# Mutations in a minibinder against a Chitinophaga response regulator receiver domain

The target was a response regulator receiver domain-containing protein from Chitinophaga.

Target sequence: MVTWQRKPYNILWVDDDPFFLHWIIPQITTTCFIIQTFEDAPTALAHLKRVHPDIVLTNLVMPHMSGLEMIAAIRCQDPHIPIVVVSNRFQDEERQAAFKAGANSFLSKAGINGEAIMTGIRPYLGQ

Starting binder sequence: MKKVKFRNKDGELTAELYIDEDTNEYRVRFKMKSGTTMDMTLEEARDFSRFVKKKYRRKVRFSKKYRRQMRAFLALVKKILKKLRRFDRRRRRR

Structure prediction before any mutation:
């Protein structure tokens, strides 16, 4: 007898602004997503040594370790995990730096909402 | 239309109230110290304000930074709504 189970997507989201996370996450939370947040890159990297999420969302400008540094550190260990940047920094230079570091996509925080997040990450989940 | 700016003395958030030229609806853009911006309709700001009030009233411990952000946000929404009531009185018929 084959038992079917629905497995939720595990999302790791790194952003040093908990108020933004509190505002945006309720707009995207479904039974299909388990979202774990971190306020700094070093703590997120320590977690990544123990748990493999389906996707990483990260800001770029954060204290202690930048999102670019975090992306590069992730890529040293995992060339394939989807990484999507979610940041107010959307100048071409910052976008290109993120892609060079190993990001798969870049979402601007300008006017962003939960629907935009879901749309932006959907291609990297279950494909 | 002209943007109306709001701030609190603590500097945690600032806000700009403006009218969307395409929809003619009020919008509010909040800017945090980090530079992060959250742009929403007035209705969305009201909804989020009610949500934040519920979170703030729960006696769950939040970080000092998060509590400051919640207080600043709620204070700014209050200022914005007060300003809008003045505009509505001037513009209303009856």
């Amino acid at each position: 007898m084959v038992t079917w189970q629905r497995k939720p997507y595990n999302i790791l989201w790194v952003d040093d602004d908990p108020f933004f996370l509190h505002w945006i996450i309720p707009q995207i939370t479904t039974t299909c997503f388990i979202i774990q947040t971190f306020e700094d890159a070093p703590t997120a990297l320590a977690h990544l040594k123990r748990v493999h999420p389906d996707i990483v969302l990260t800001n770029l400008v954060m204290p202690h370790m930048s999102g670019l540094e975090m992306i590069a550190a992730i890529r040293c260990q995992d060339p394939h995990i989807p990484i999507v940047v979610v940041s107010n920094r959307f100048q071409d230079e910052e976008r290109q730096a993120a892609f060079k570091a190993g990001a798969n996509s870049f979402l601007s925080k300008a006017g962003i909402n939960g629907e935009a997040i879901m749309t932006g990450i959907r291609p990297y989940l279950g494909q | 239309m002209k943007k109306v700016k709001f701030r609190n003395k603590d500097g945690e958030l600032t806000a700009e109230l403006y009218i969307d030229e395409d929809t003619n609806e009020y919008r509010v853009r909040f800017k945090m110290k980090s530079g992060t911006t959250m742009d929403m309709t007035l209705e969305e700001a009201r909804d989020f304000s009610r949500f934040v009030k519920k979170k703030y009233r729960r006696k769950v411990r939040f970080s000092k930074k998060y509590r400051r952000q919640m207080r600043a946000f709620l204070a700014l929404v209050k200022k914005i709504l007060k300003k809008l009531r003045r505009f509505d009185r001037r513009r209303r018929r009856r």

All structures and binding effects described here were computed, and none is an experimental finding.

## K65F

Lys65, in the binder's second helix, only grazed target Asp16. With K65F, predicted affinity fell below that of the starting design, which remained the incumbent. The variant could not be placed reliably on the target. Phenylalanine probably suited this acidic edge less well than a flexible, positively charged side chain.

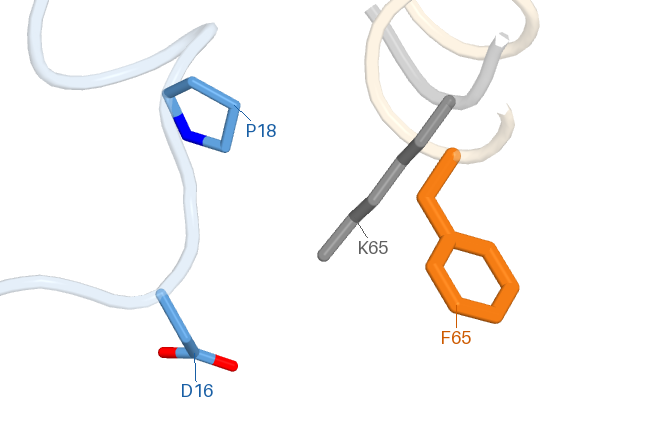
K65F near target Asp16 and Pro18, with the old side chain gray, the new one orange and target residues blue. These views use one predicted model apiece and draw its polar contacts as dashes; the discussion ignores those that don't recur across predictions.

## F48I and F73Y

Binder Phe48, in the first helix, packed against target Phe19, His22 and Trp23, while binder Phe73, in the second, lay against Phe19. The pair's predicted effect on binding was strongly negative, and no dependable binding mode emerged. Losing one ring and adding a hydroxyl to another may have disturbed the nonpolar packing, but this variant could not separate the two effects.

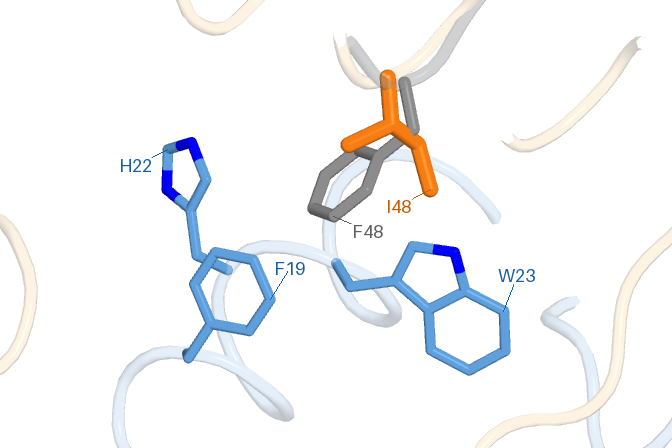
F48I, overlaid on the earlier design's pose, with target Phe19, His22 and Trp23.

## Q69H

Gln69, in the binder's second helix, hydrogen-bonded to target Asp17 and rested against Phe19. Introducing Q69H gave looser predicted binding and an uncertain pose. Histidine is also polar, but its rigid ring may have been unable to reach the aspartate while fitting beside the phenylalanine.

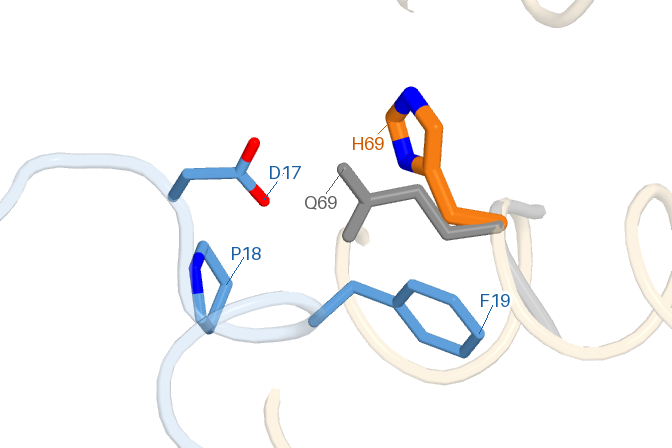
Q69H, overlaid on the earlier design's pose, with target Asp17, Pro18 and Phe19.

## F73L

This variant changed only binder Phe73, which touched target Phe19. Modelling suggested poorer binding, with no well-defined complex. Leucine kept the position nonpolar, so the size or flat face of the ring was probably what mattered.

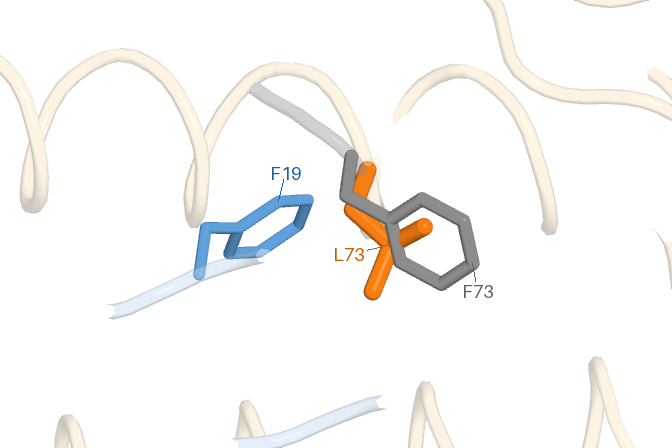
F73L beside target Phe19.

## V52Y

Val52, in the binder's first helix, also packed against target Phe19. Predicted affinity dropped sharply with V52Y, and the binder's placement became unreliable. Tyrosine was probably too large for a position among the side chains already surrounding that target ring.

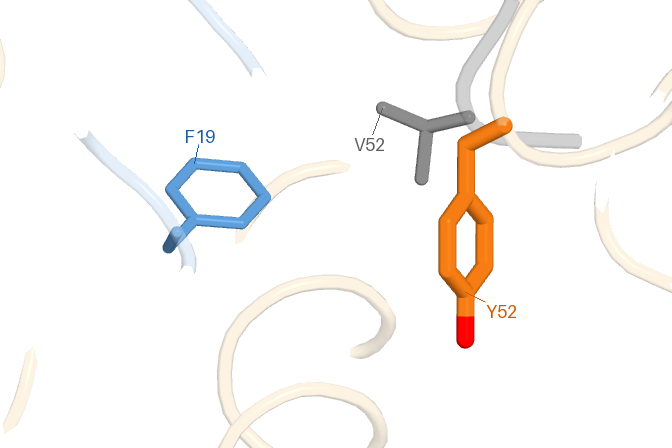
V52Y, overlaid on the earlier design's pose, with target Phe19.

## F51R

Phe51, in the binder's first helix, lay against target His22. The computed effect of F51R on binding was negative, and the pose was left in doubt. A charged, flexible arginine was presumably a poor replacement for a nonpolar ring facing the target helix.

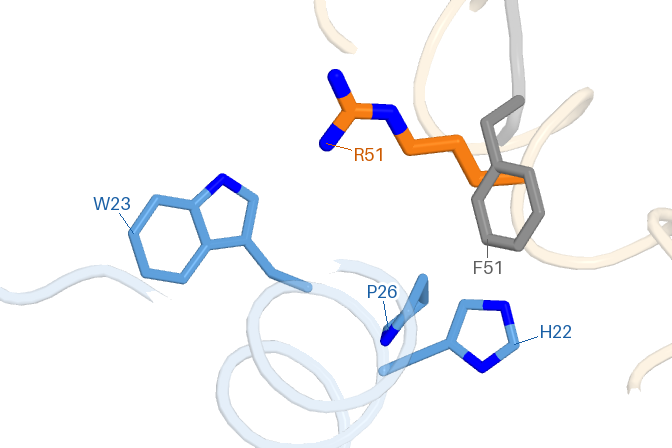
F51R with target His22, Trp23 and Pro26.

## K55L

Lys55, one helical turn further along the binder, also touched target His22. Predicted binding held about steady with K55L, and the mutation was not adopted. Leucine kept the contact, suggesting that the lysine contributed its hydrocarbon portion more than its charge.

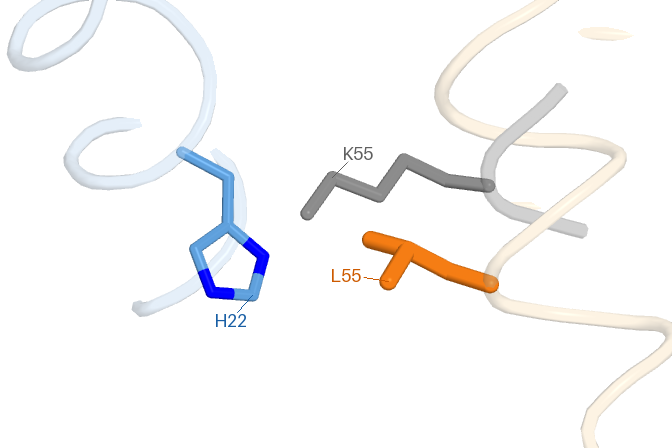
K55L beside target His22.

## F48I

Here binder Phe48, the partner of target Phe19, His22 and Trp23, was mutated alone. Modelling pointed to poorer binding and gave no trustworthy pose. The smaller, branched isoleucine probably could not span those target rings. The loss was milder than for the double mutant, implying that F73Y had added to it, although that mutation was never tested alone.

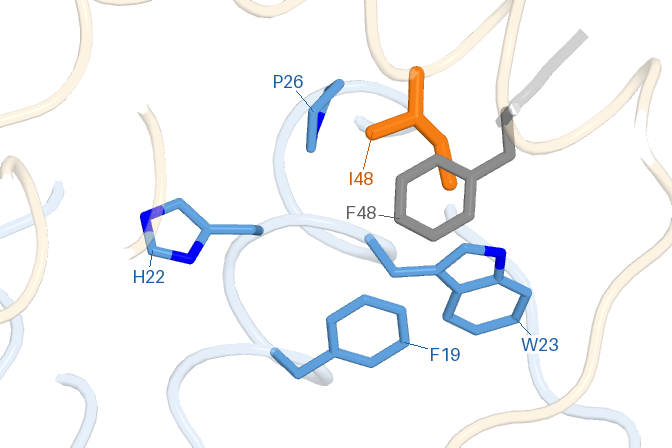
F48I with target Phe19, His22, Trp23 and Pro26.

## Q69R

Q69R replaced the binder glutamine that bonded to target Asp17 and touched Phe19. Predicted affinity stayed near that of the incumbent, which was kept. Arginine formed a salt bridge with Asp17 and still packed against Phe19. A flexible chain with a hydrogen-bonding tip appeared sufficient, with no clear benefit from charge.

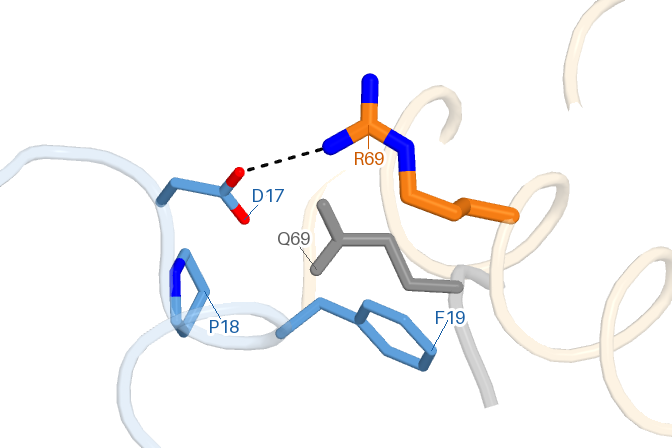
Q69R with target Asp17, Pro18 and Phe19.

## S34I

Ser34, in a loop between binder strands, hydrogen-bonded to target Asp17. The predicted effect of S34I on binding was strongly negative, and no convincing complex was obtained. Isoleucine removed the hydroxyl and likely forced nonpolar bulk against the carboxylate.

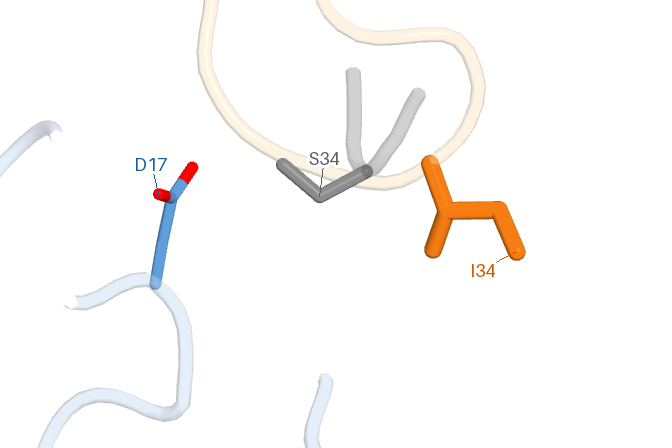
S34I, overlaid on the earlier design's pose, with target Asp17.

## M32L

Met32, on the binder's third strand, packed against target Asp17, Phe19 and Phe20. Introducing M32L gave much tighter predicted binding, and the variant became the incumbent. Leu32 touched only Asp17. Elsewhere, binder Lys65 gained contact with target Pro18 and binder Gln69 bonded to the backbone of target Phe19, while binder Phe51 left target His22. The shorter side chain may have let the second helix settle more favorably, since its own contacts did not explain the gain.

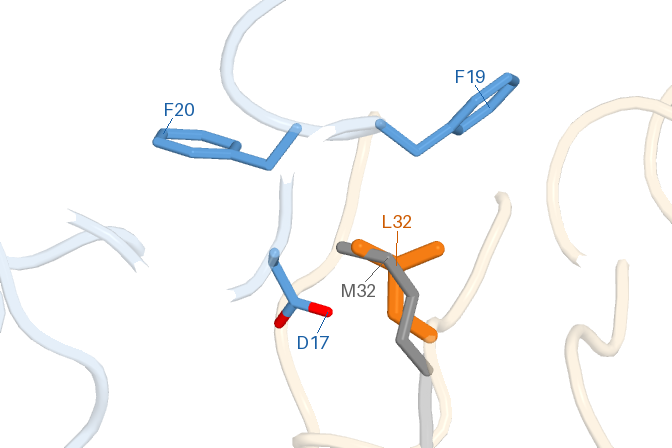
M32L with target Asp17, Phe19 and Phe20.

## T37P

Thr37, on the binder's fourth strand, made only marginal contact with target Lys109 and Gly111. Modelling suggested better binding for T37P, which was carried forward. Pro37 packed against Lys109, binder Thr36 switched its hydrogen bond from target Asn88 to Asp17, and binder Phe51 regained target His22. Proline may have stiffened this segment while offering a nonpolar surface to the lysine's chain.

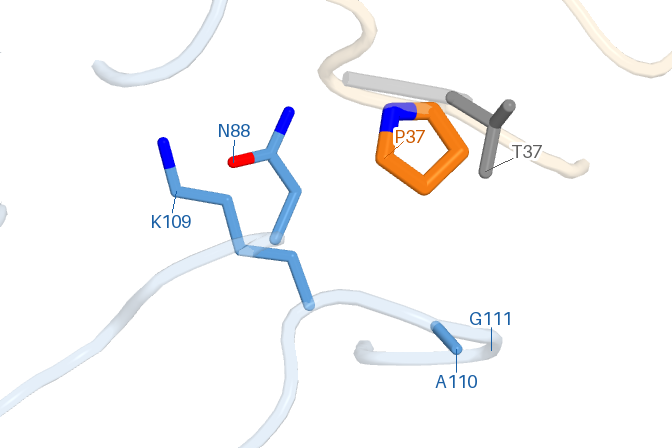
T37P with target Asn88, Lys109, Ala110 and Gly111.

## Y66F and M70A

In the binder's second helix, Tyr66 packed against target Pro18 and His22 and hydrogen-bonded to the latter, while Met70 touched target Phe19. Predicted affinity improved, and both mutations joined the incumbent. Phe66 gave up the hydrogen bond but packed against Pro18, Phe19 and His22, and Ala70 still touched Phe19. Binder Phe51 again lost target His22. Trimming the side chains may have allowed a closer fit around Phe19, though neither mutation could be credited alone.

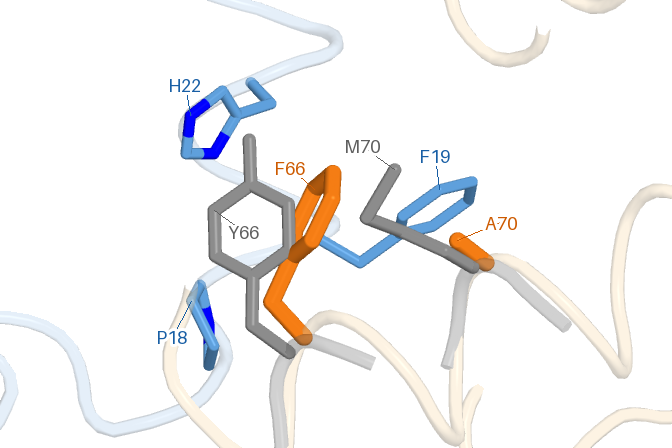
Y66F and M70A with target Pro18, Phe19 and His22.

## M38L

Met38, on the binder's fourth strand, lay against target Phe19, Phe20 and Trp23. The computed effect of M38L on binding was strongly negative. Leucine kept these partners, and binder Thr36 gained a backbone hydrogen bond with target Asp17. However, binder Leu32 lost Asp17, and binder Ser34 lost its bonds to Asp17 and target Asn88. The branched side chain probably fitted the aromatic patch differently and displaced the nearby loop.

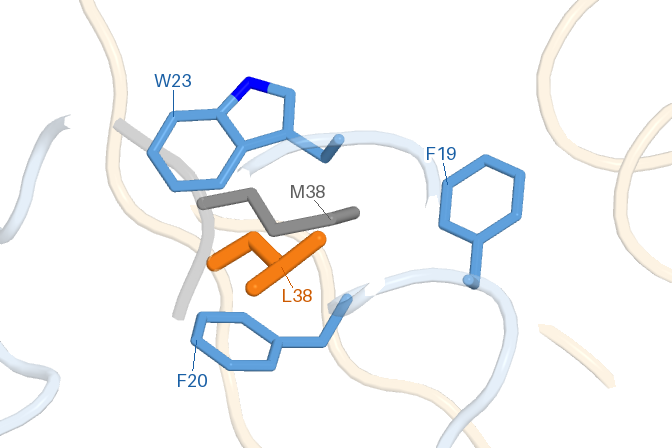
M38L with target Phe19, Phe20 and Trp23.

## K83E

Lys83, in the binder's second helix, had no persistent contact with the target. Predicted binding was essentially steady with K83E, which was not retained. Glutamate made no lasting contact either, so the charge reversal was probably too remote to matter.

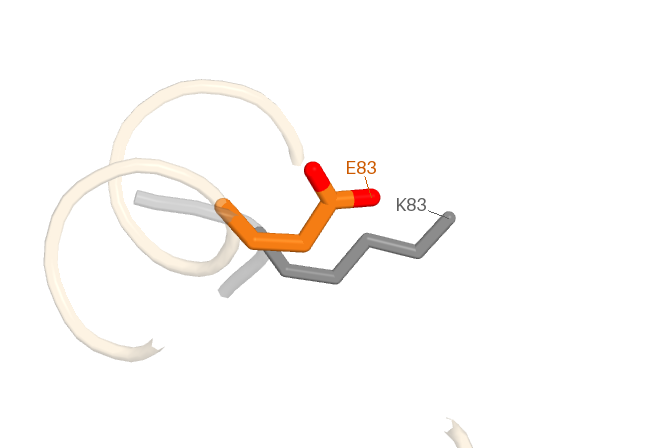
K83E, with no target residue close enough to be drawn.

## F51R revisited

Binder Phe51 now rested against target Pro26. In this background, modelling suggested much poorer binding for F51R and produced no credible pose. Together, the two arginine variants implied a preference for a nonpolar ring here, whether it faced His22 or Pro26.

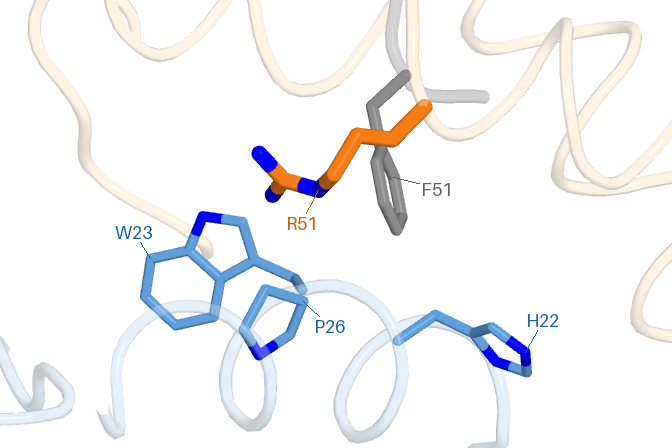
F51R with target His22, Trp23 and Pro26.

## Q69F

Binder Gln69 now hydrogen-bonded to target Asp17 and the backbone of Phe19, while also packing against Phe19. Predicted affinity fell steeply with Q69F, and the binding mode was unresolved. Phenylalanine's side chain could form neither bond. As the histidine and arginine variants had suggested, this position seemed to need both flexibility and a polar tip.

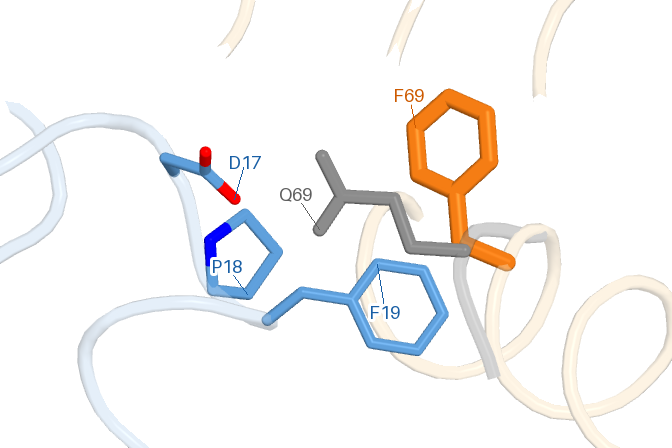
Q69F with target Asp17, Pro18 and Phe19.

## K55L revisited

Binder Lys55 still touched target His22. The predicted effect of K55L on binding was again about neutral, and the lysine stayed. Leucine preserved the contact, further evidence that charge mattered little here.

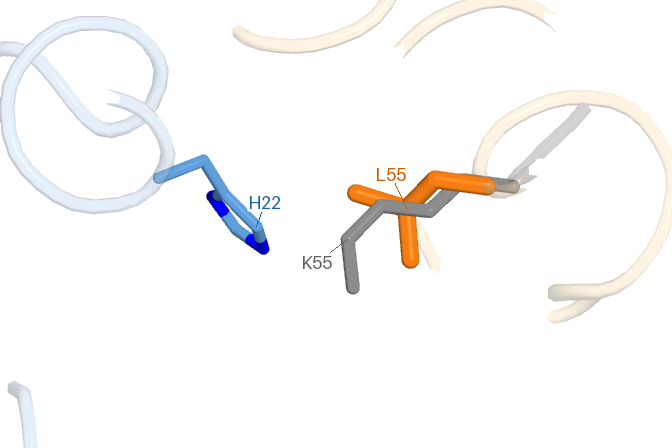
K55L beside target His22.

## K33R

Lys33, in the binder loop beside Ser34, had no stable target partner. Introducing K33R left predicted binding about the same, and the incumbent stood. Arginine found no partner either, as might be expected of a conservative change outside the contact surface.

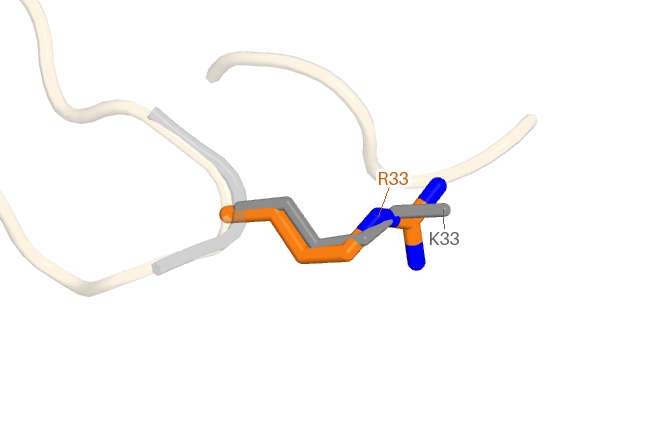
K33R, with no target residue close enough to be drawn.

## The final design and the target's preferences

The best design carried M32L, T37P, Y66F and M70A. Its predicted binding was far better than that of the starting design, and its interface was modelled with confidence.

Final binder sequence: MKKVKFRNKDGELTAELYIDEDTNEYRVRFKLKSGTPMDMTLEEARDFSRFVKKKYRRKVRFSKKFRRQARAFLALVKKILKKLRRFDRRRRRR

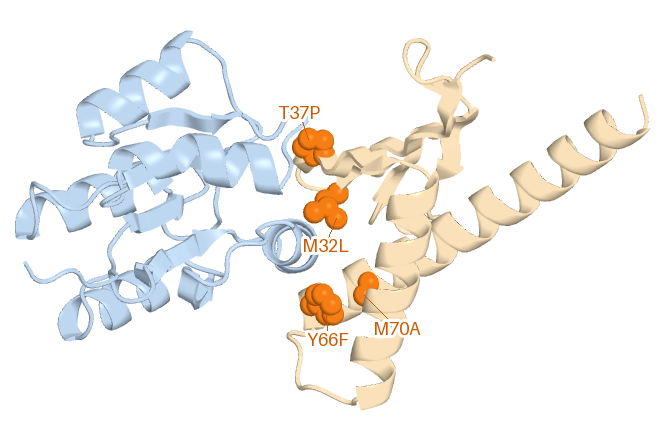
The final complex, with the target pale blue, the binder pale orange and side chains that differ from the start as orange spheres.

The predictions favored close nonpolar packing around the target helix bearing Phe19, Phe20, His22 and Trp23. Binder Met38, Phe48, Val52, Phe66, Ala70 and Phe73 surrounded target Phe19, while binder Met40 covered target Trp23 and binder Phe51 met target Pro26. The preferred side chains were phenylalanine at 48, 51 and 73, unbranched methionine at 38, compact valine at 52, and Phe66 paired with Ala70. Leucine at 32 and proline at 37 were favored at the neighboring target loops.

Beside that patch, the predictions favored polar partners for the target's acidic loop. Binder Ser34, Thr36 and Gln69 hydrogen-bonded to target Asp17, and binder Lys65 formed salt bridges with Asp16 and Asp17. Position 69 also accepted arginine, and positions 33, 55 and 83 tolerated the substitutions tried.

The models argued against rings at binder positions 65 and 69, nonpolar bulk at 34, a large residue at 52, leucine at 38, arginine at 51, and smaller aliphatic replacements for the rings at 48 and 73.